# Shaping a nanobody interface against an aphid Craniofacial development protein 2-like

The target was Craniofacial development protein 2-like from Aphididae, possibly a single domain of it, with the sequence: MDLCIGTWNVRSMYRTGTLTTVVSCLERYRLDITAVQEIRWDGSGSIKSQGNTILYSGGEKHERGVGFIIKDKFLPNVVKFEPISDRICYIEFKCKWFNIVIVNCYAPTEDKSEEVKMLFTMS

The starting binder was a nanobody (VHH) of 115 residues: QVQLVESGGGLVQAGGSLRLSCAASGFTSRSYVMYWYRQAPGKEREWVAAILISIGSTEYADSVKGRFTISRDNAKNTVYLQMNSLKPEDTAVYYCYVYVYGDYWGQGTQVTVSA

The site centred on the target strand V79 to P83 and the preceding L75, P76 and V78. Other strands contributed S44, G45, S46, K48 and L55, which met the nanobody's CDR2, and E92, K94 and N99, which met CDR3. Numbering is sequential along each chain and follows no antibody scheme.

All structures and outcomes were computed rather than measured, so every statement about binding is a prediction. Each step made one or more substitutions in the template, meaning the best design so far, and was judged against it.

## The CDR3 periphery and the CDR2 hydrophobic contact

The first step, Y101T in CDR3, was predicted to diminish binding. Y101 had no persistent contact with the target, yet the threonine variant could not be placed reliably. The contacts did not explain this result, and the starting design remained the template.

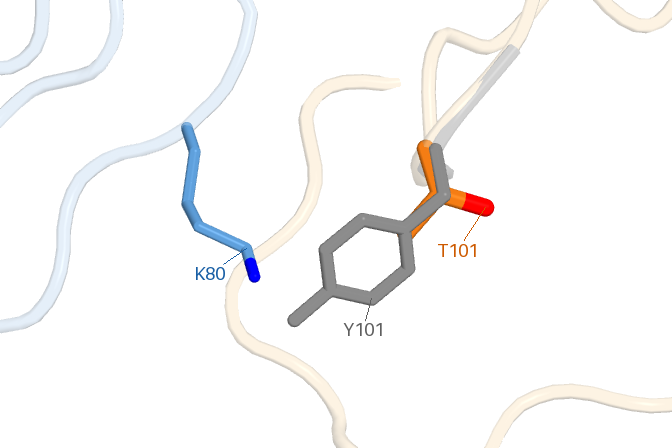
Y101T near target K80, with the old side chain in gray, the new one in orange and the target in blue. In every panel, a dashed line is a polar contact in that particular model; the discussion ignores those that don't recur across predictions.

L52Y in CDR2 was predicted to boost binding greatly. The leucine had rested against target L55 and F81, and the tyrosine kept both while also reaching V78. Binder Y35 gained a hydrogen bond to the backbone of target L75 as well. The larger ring probably filled this hydrophobic patch more completely, and Y52 was carried forward.

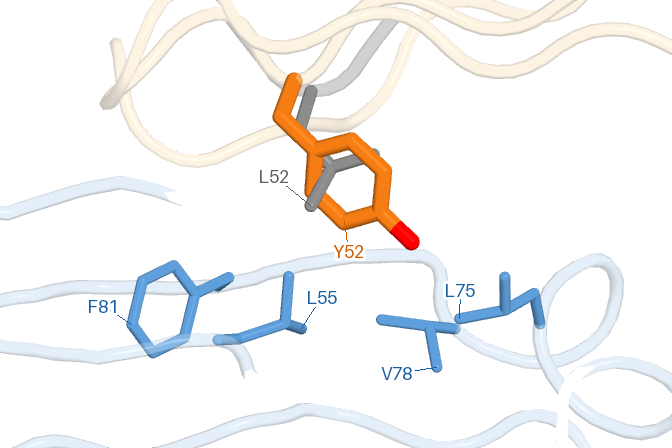
L52Y among target L55, L75, V78 and F81.

## CDR1 and CDR3 around the central strand

V33A in CDR1 ranked far worse than the new template. The valine had packed against target V78, V79 and K80 while its backbone hydrogen-bonded to that of V79, and no dependable complex emerged with alanine. Alanine can form the same backbone bond, so the loss suggested that side-chain packing was needed to hold the pairing in place.

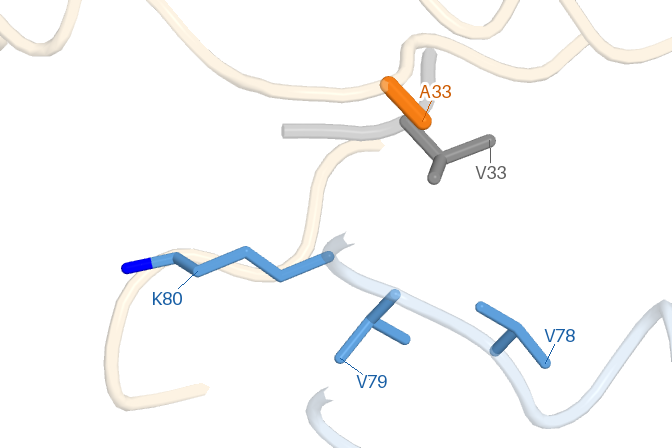
V33A overlaid on the template's pose, with target V78, V79 and K80.

Y32W+V33E+Y97E was predicted to be strongly deleterious. In the template, Y32 had only grazed target V79 and K80, V33 had sat against the central strand, and Y97 in CDR3 had hydrogen-bonded to target K94. The variant's binding mode was uncertain. Burying a charge in place of V33 was a plausible cause, although the three effects could not be separated.

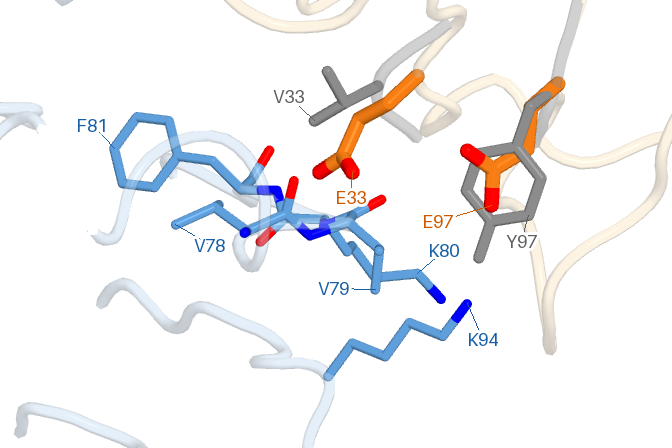
V33E and Y97E overlaid on the template's pose, with target V78 to F81 and K94.

S31E+I55Y+Y99W was expected to reduce affinity sharply. Binder S31 had paired with the backbone of target F81 and touched K80 and E82, while I55 had covered target S44, G45 and F81. Y99 had lain against target V79, E92, N99 and S123, with a hydrogen bond to N99. No reliable arrangement was found for the variant. A glutamate near E82 might have been repelled, or either larger aromatic might have crowded its site, but none was tested alone.

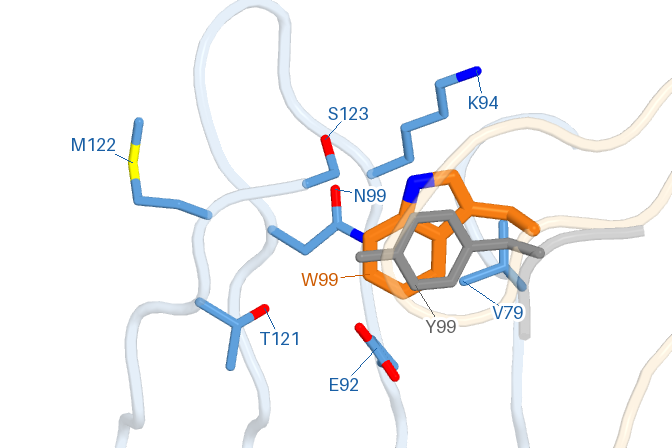
Y99W overlaid on the template's pose, with target residues including V79, E92, N99 and S123.

Y35F in CDR1 ranked far worse. The tyrosine had packed against target P76 and hydrogen-bonded to the backbone of L75, P76 and V78. Phenylalanine lacks only the hydroxyl, yet the variant had no well-defined position on the target. This stretch of target backbone appeared to need a polar partner as well as a ring.

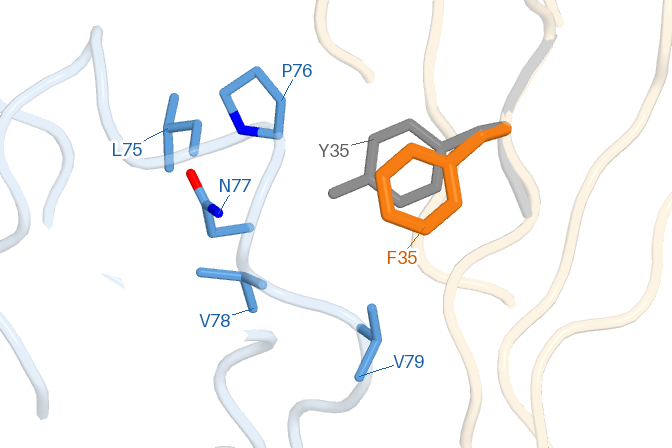
Y35F overlaid on the template's pose, beside target L75 to V79.

S31A+Y35H+Y99F was predicted to be beneficial and became the template. A31 kept the backbone bond to target F81 and the contact with E82, but not that with K80. H35 still lay against target P76 and bonded to the backbone of V78, giving up the bonds to L75 and P76. F99 preserved the tyrosine's packing without its bond to target N99. Histidine seemingly supplied the polar ring that phenylalanine could not at position 35, but no new contact explained the gain, and no single substitution could be credited.

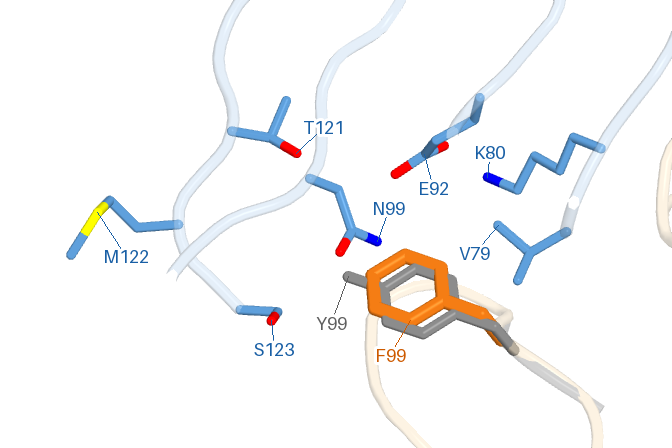
Y99F with target residues including V79, E92, N99 and S123.

Y32A in CDR1 was expected to enhance affinity and was also retained. The tyrosine had brushed target V79 and K80, and the alanine brushed only V79. Meanwhile binder A31 gained packing against target K80, and F99 lost its contact with S123. Removing a bulky, little-used ring may have let CDR1 settle more closely on the strand.

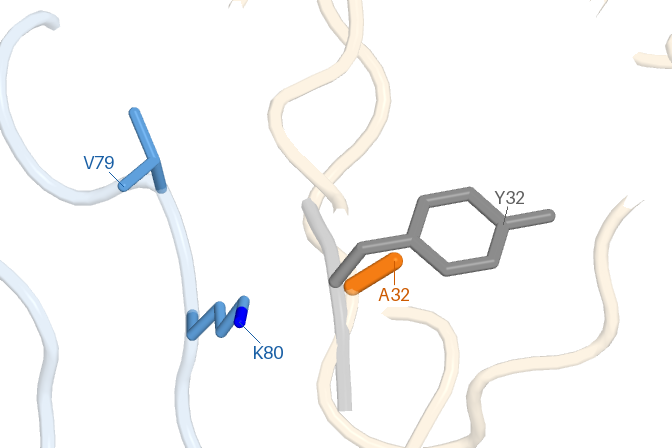
Y32A beside target V79 and K80.

## The interface core and its flanks

Y52N in CDR2 was predicted to diminish binding severely. Where tyrosine had spanned target L55, V78 and F81, asparagine scarcely reached F81. The nanobody shifted, so that S54 lost both its bond to the target F81 backbone and its packing against P83, and I55 parted from target S44. A large side chain at position 52 thus seemed to position the surrounding loop as well as cover the patch.

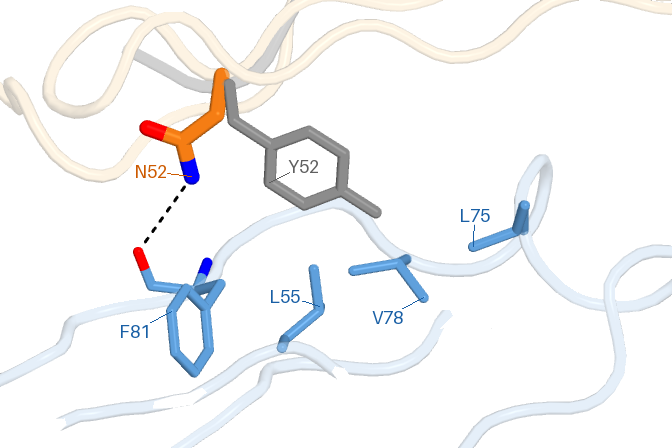
Y52N among target L55, L75, V78 and F81.

V100I in CDR3 was predicted to be neutral, and the template kept valine. Both residues hydrogen-bonded to target K80 through their backbone, an interaction that an extra side-chain carbon would be unlikely to alter.

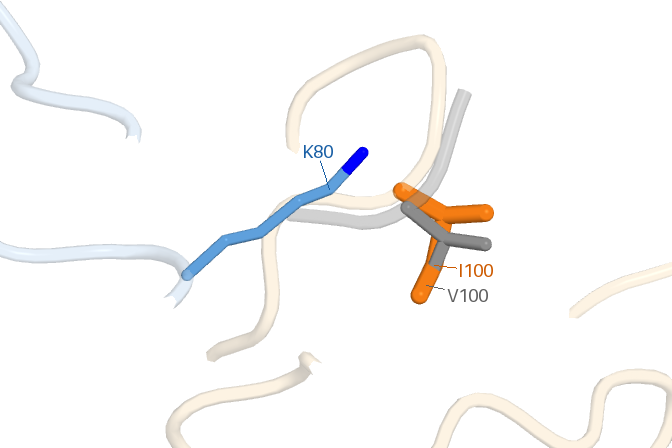
V100I beside target K80.

With H35W in CDR1, the design ranked far worse. Histidine had combined packing against target P76 with a bond to the V78 backbone, whereas the tryptophan variant could not be positioned with confidence. Tryptophan can also donate a hydrogen bond, but its double ring was probably too large or presented the donor in the wrong place.

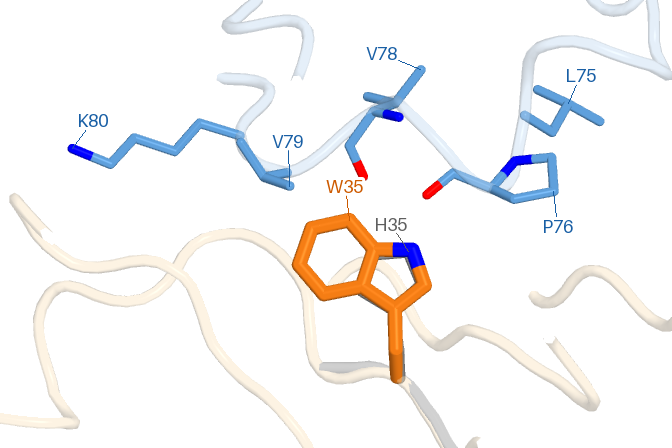
H35W overlaid on the template's pose, with target L75, P76, V78, V79 and K80.

R30T in CDR1 left the ranking essentially unchanged and was not adopted. Arginine had made only glancing contact with target F81, E82 and P83, as threonine did with F81 and E82. Binder A31 gained a backbone hydrogen bond to E82 without evident benefit. The arginine's charge apparently contributed little, despite the nearby glutamate.

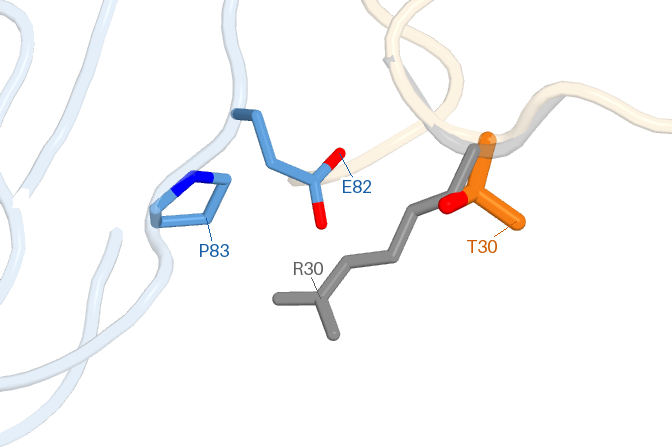
R30T near target E82 and P83.

H35A+S54G+D103Y, spanning all three CDRs, was expected to reduce affinity greatly. It removed the histidine ring from target P76 and V78, the serine that had bonded to the F81 backbone and touched P83, and the aspartate that had formed a salt bridge with K94. No trustworthy complex resulted. Any of these losses could have mattered, and their shares remained unresolved.

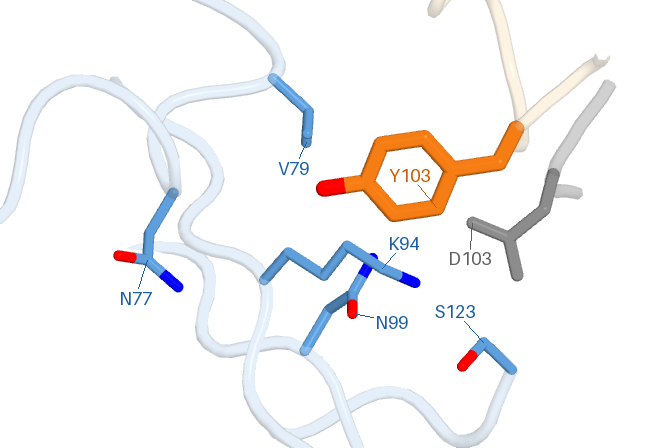
D103Y overlaid on the template's pose, with target residues including V79, K94 and N99.

Y52W in CDR2 ranked worse. Tryptophan retained the tyrosine's contacts with target L55, V78 and F81 and added L75, so the contacts alone did not account for the decline. The wider ring may have fitted less comfortably. Together with the leucine and asparagine results, this suggested that the patch suited a particular size and shape, best matched by tyrosine among the residues tried.

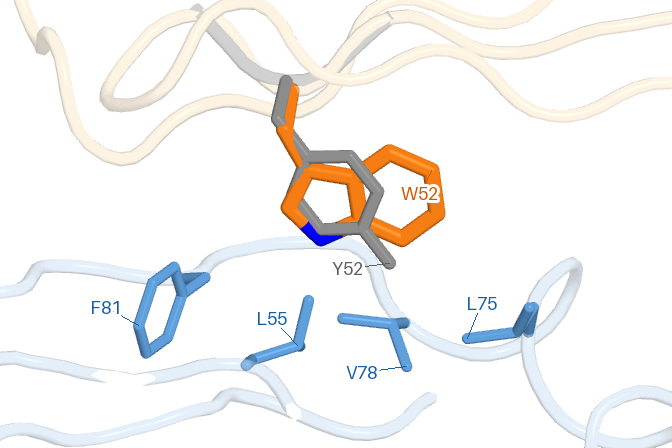
Y52W among target L55, L75, V78 and F81.

F99T in CDR3 was predicted to have little effect on binding, and phenylalanine stayed. Its ring had touched target V79, E92 and N99, whereas threonine touched only V79. Packing against the polar E92 and N99 therefore seemed dispensable.

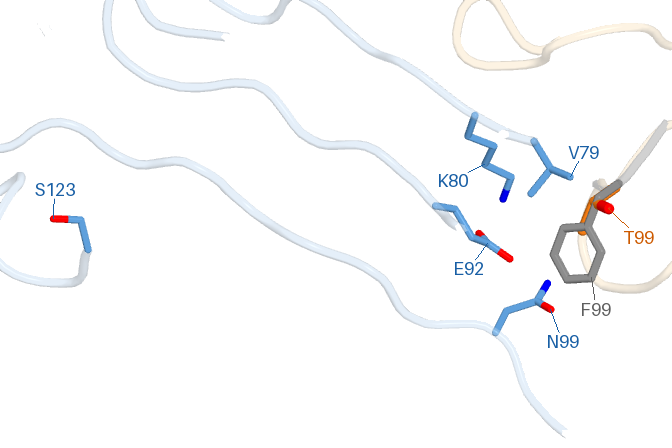
F99T with target V79, K80, E92, N99 and S123.

## Backbone pairing and the polar rim

V33P in CDR1 was predicted to be highly deleterious. Valine had provided both packing against target V78 to K80 and a backbone bond to V79, and the proline variant had no convincing placement. Proline lacks an amide hydrogen and restricts the main chain, so it probably disrupted the pairing as well as the side-chain fit.

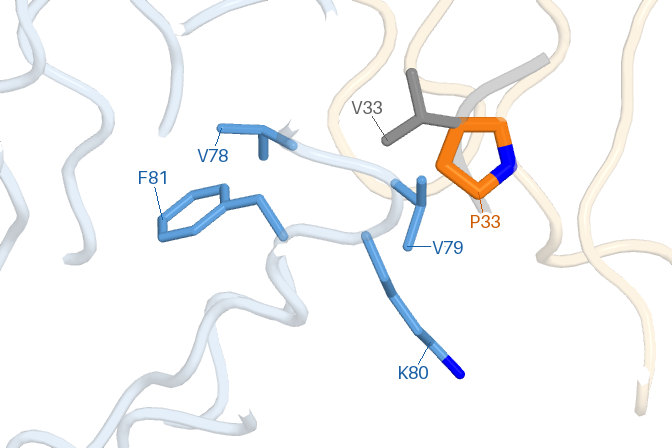
V33P against target V78, V79, K80 and F81.

A31N+H35Y+I53G ranked far worse. A31 had paired with target F81 between K80 and E82, H35 had engaged target P76 and V78, and I53 in CDR2 had made no lasting target contact. The variant's orientation was uncertain. Because tyrosine had served at position 35 in earlier templates, crowding by N31 or loosening of CDR2 by glycine seemed likelier causes, although neither was isolated.

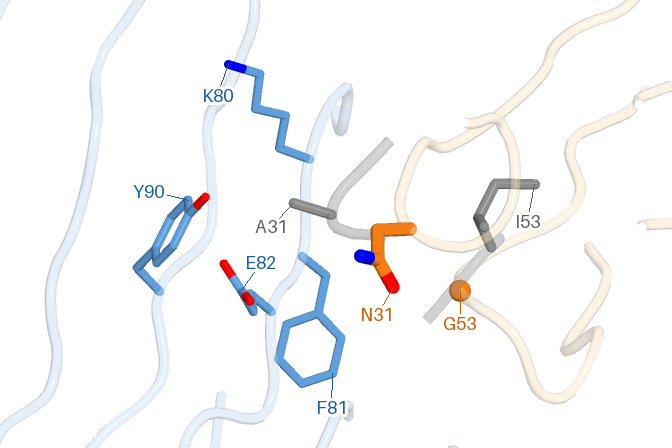
A31N and I53G overlaid on the template's pose, with target K80, F81, E82 and Y90.

E59D in CDR2 was predicted to be neutral and was not carried forward. The shorter aspartate maintained the salt bridge with target K48 and the packing against L75, although binder S57 lost its hydrogen bond to target S46. Either acidic side chain appeared adequate here.

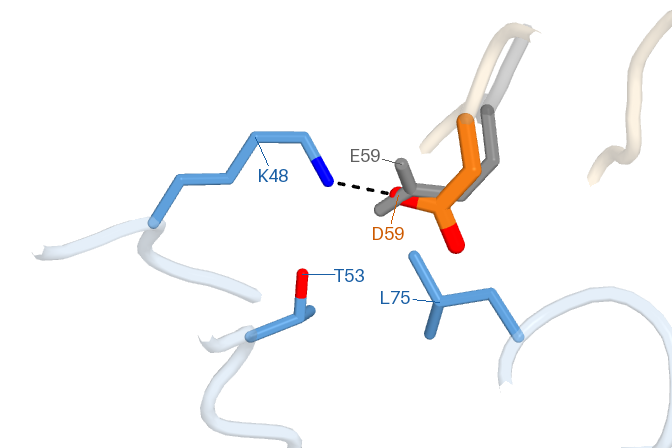
E59D with target K48, T53 and L75.

## The interface as a whole

The best design overall was the template established by Y32A: QVQLVESGGGLVQAGGSLRLSCAASGFTSRAAVMHWYRQAPGKEREWVAAIYISIGSTEYADSVKGRFTISRDNAKNTVYLQMNSLKPEDTAVYYCYVFVYGDYWGQGTQVTVSA

It carried S31A+Y32A+Y35H+L52Y+Y99F, ranked far better than the starting nanobody, and had a confidently predicted interface.

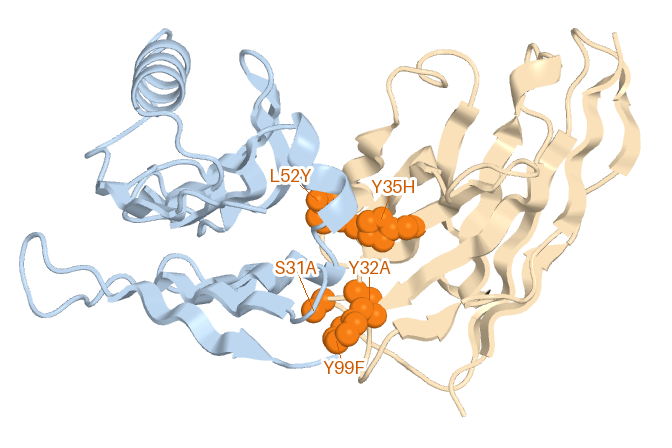
The whole final complex, with the target in pale blue, the binder in pale orange and the side chains that differ from the start as orange spheres.

The predictions favored a binder that paired its CDR1 backbone with target V79 and F81 and supported that pairing through binder positions 33, 35 and 52. At position 33 they favored valine, a branched hydrophobic residue with a free backbone amide. At position 35 they favored a polar ring, histidine or tyrosine, able to lie against target P76 and bond to the nearby backbone. At position 52 they favored tyrosine across target L55, V78 and F81.

Around this core, small residues suited positions 31 and 32, while positions 30, 99 and 100 tolerated the single substitutions tried. Either acid served at position 59, opposite target K48. The best design also kept W47 against target P76, S54 and I55 around F81, and Y97 and D103 at K94, although their individual importance was not established.

The predictions argued against alanine or proline at position 33, a nonpolar or oversized ring at 35, a small polar residue or tryptophan at 52, and threonine at 101. Overall, they favored close fit and satisfied backbone hydrogen bonds over added bulk.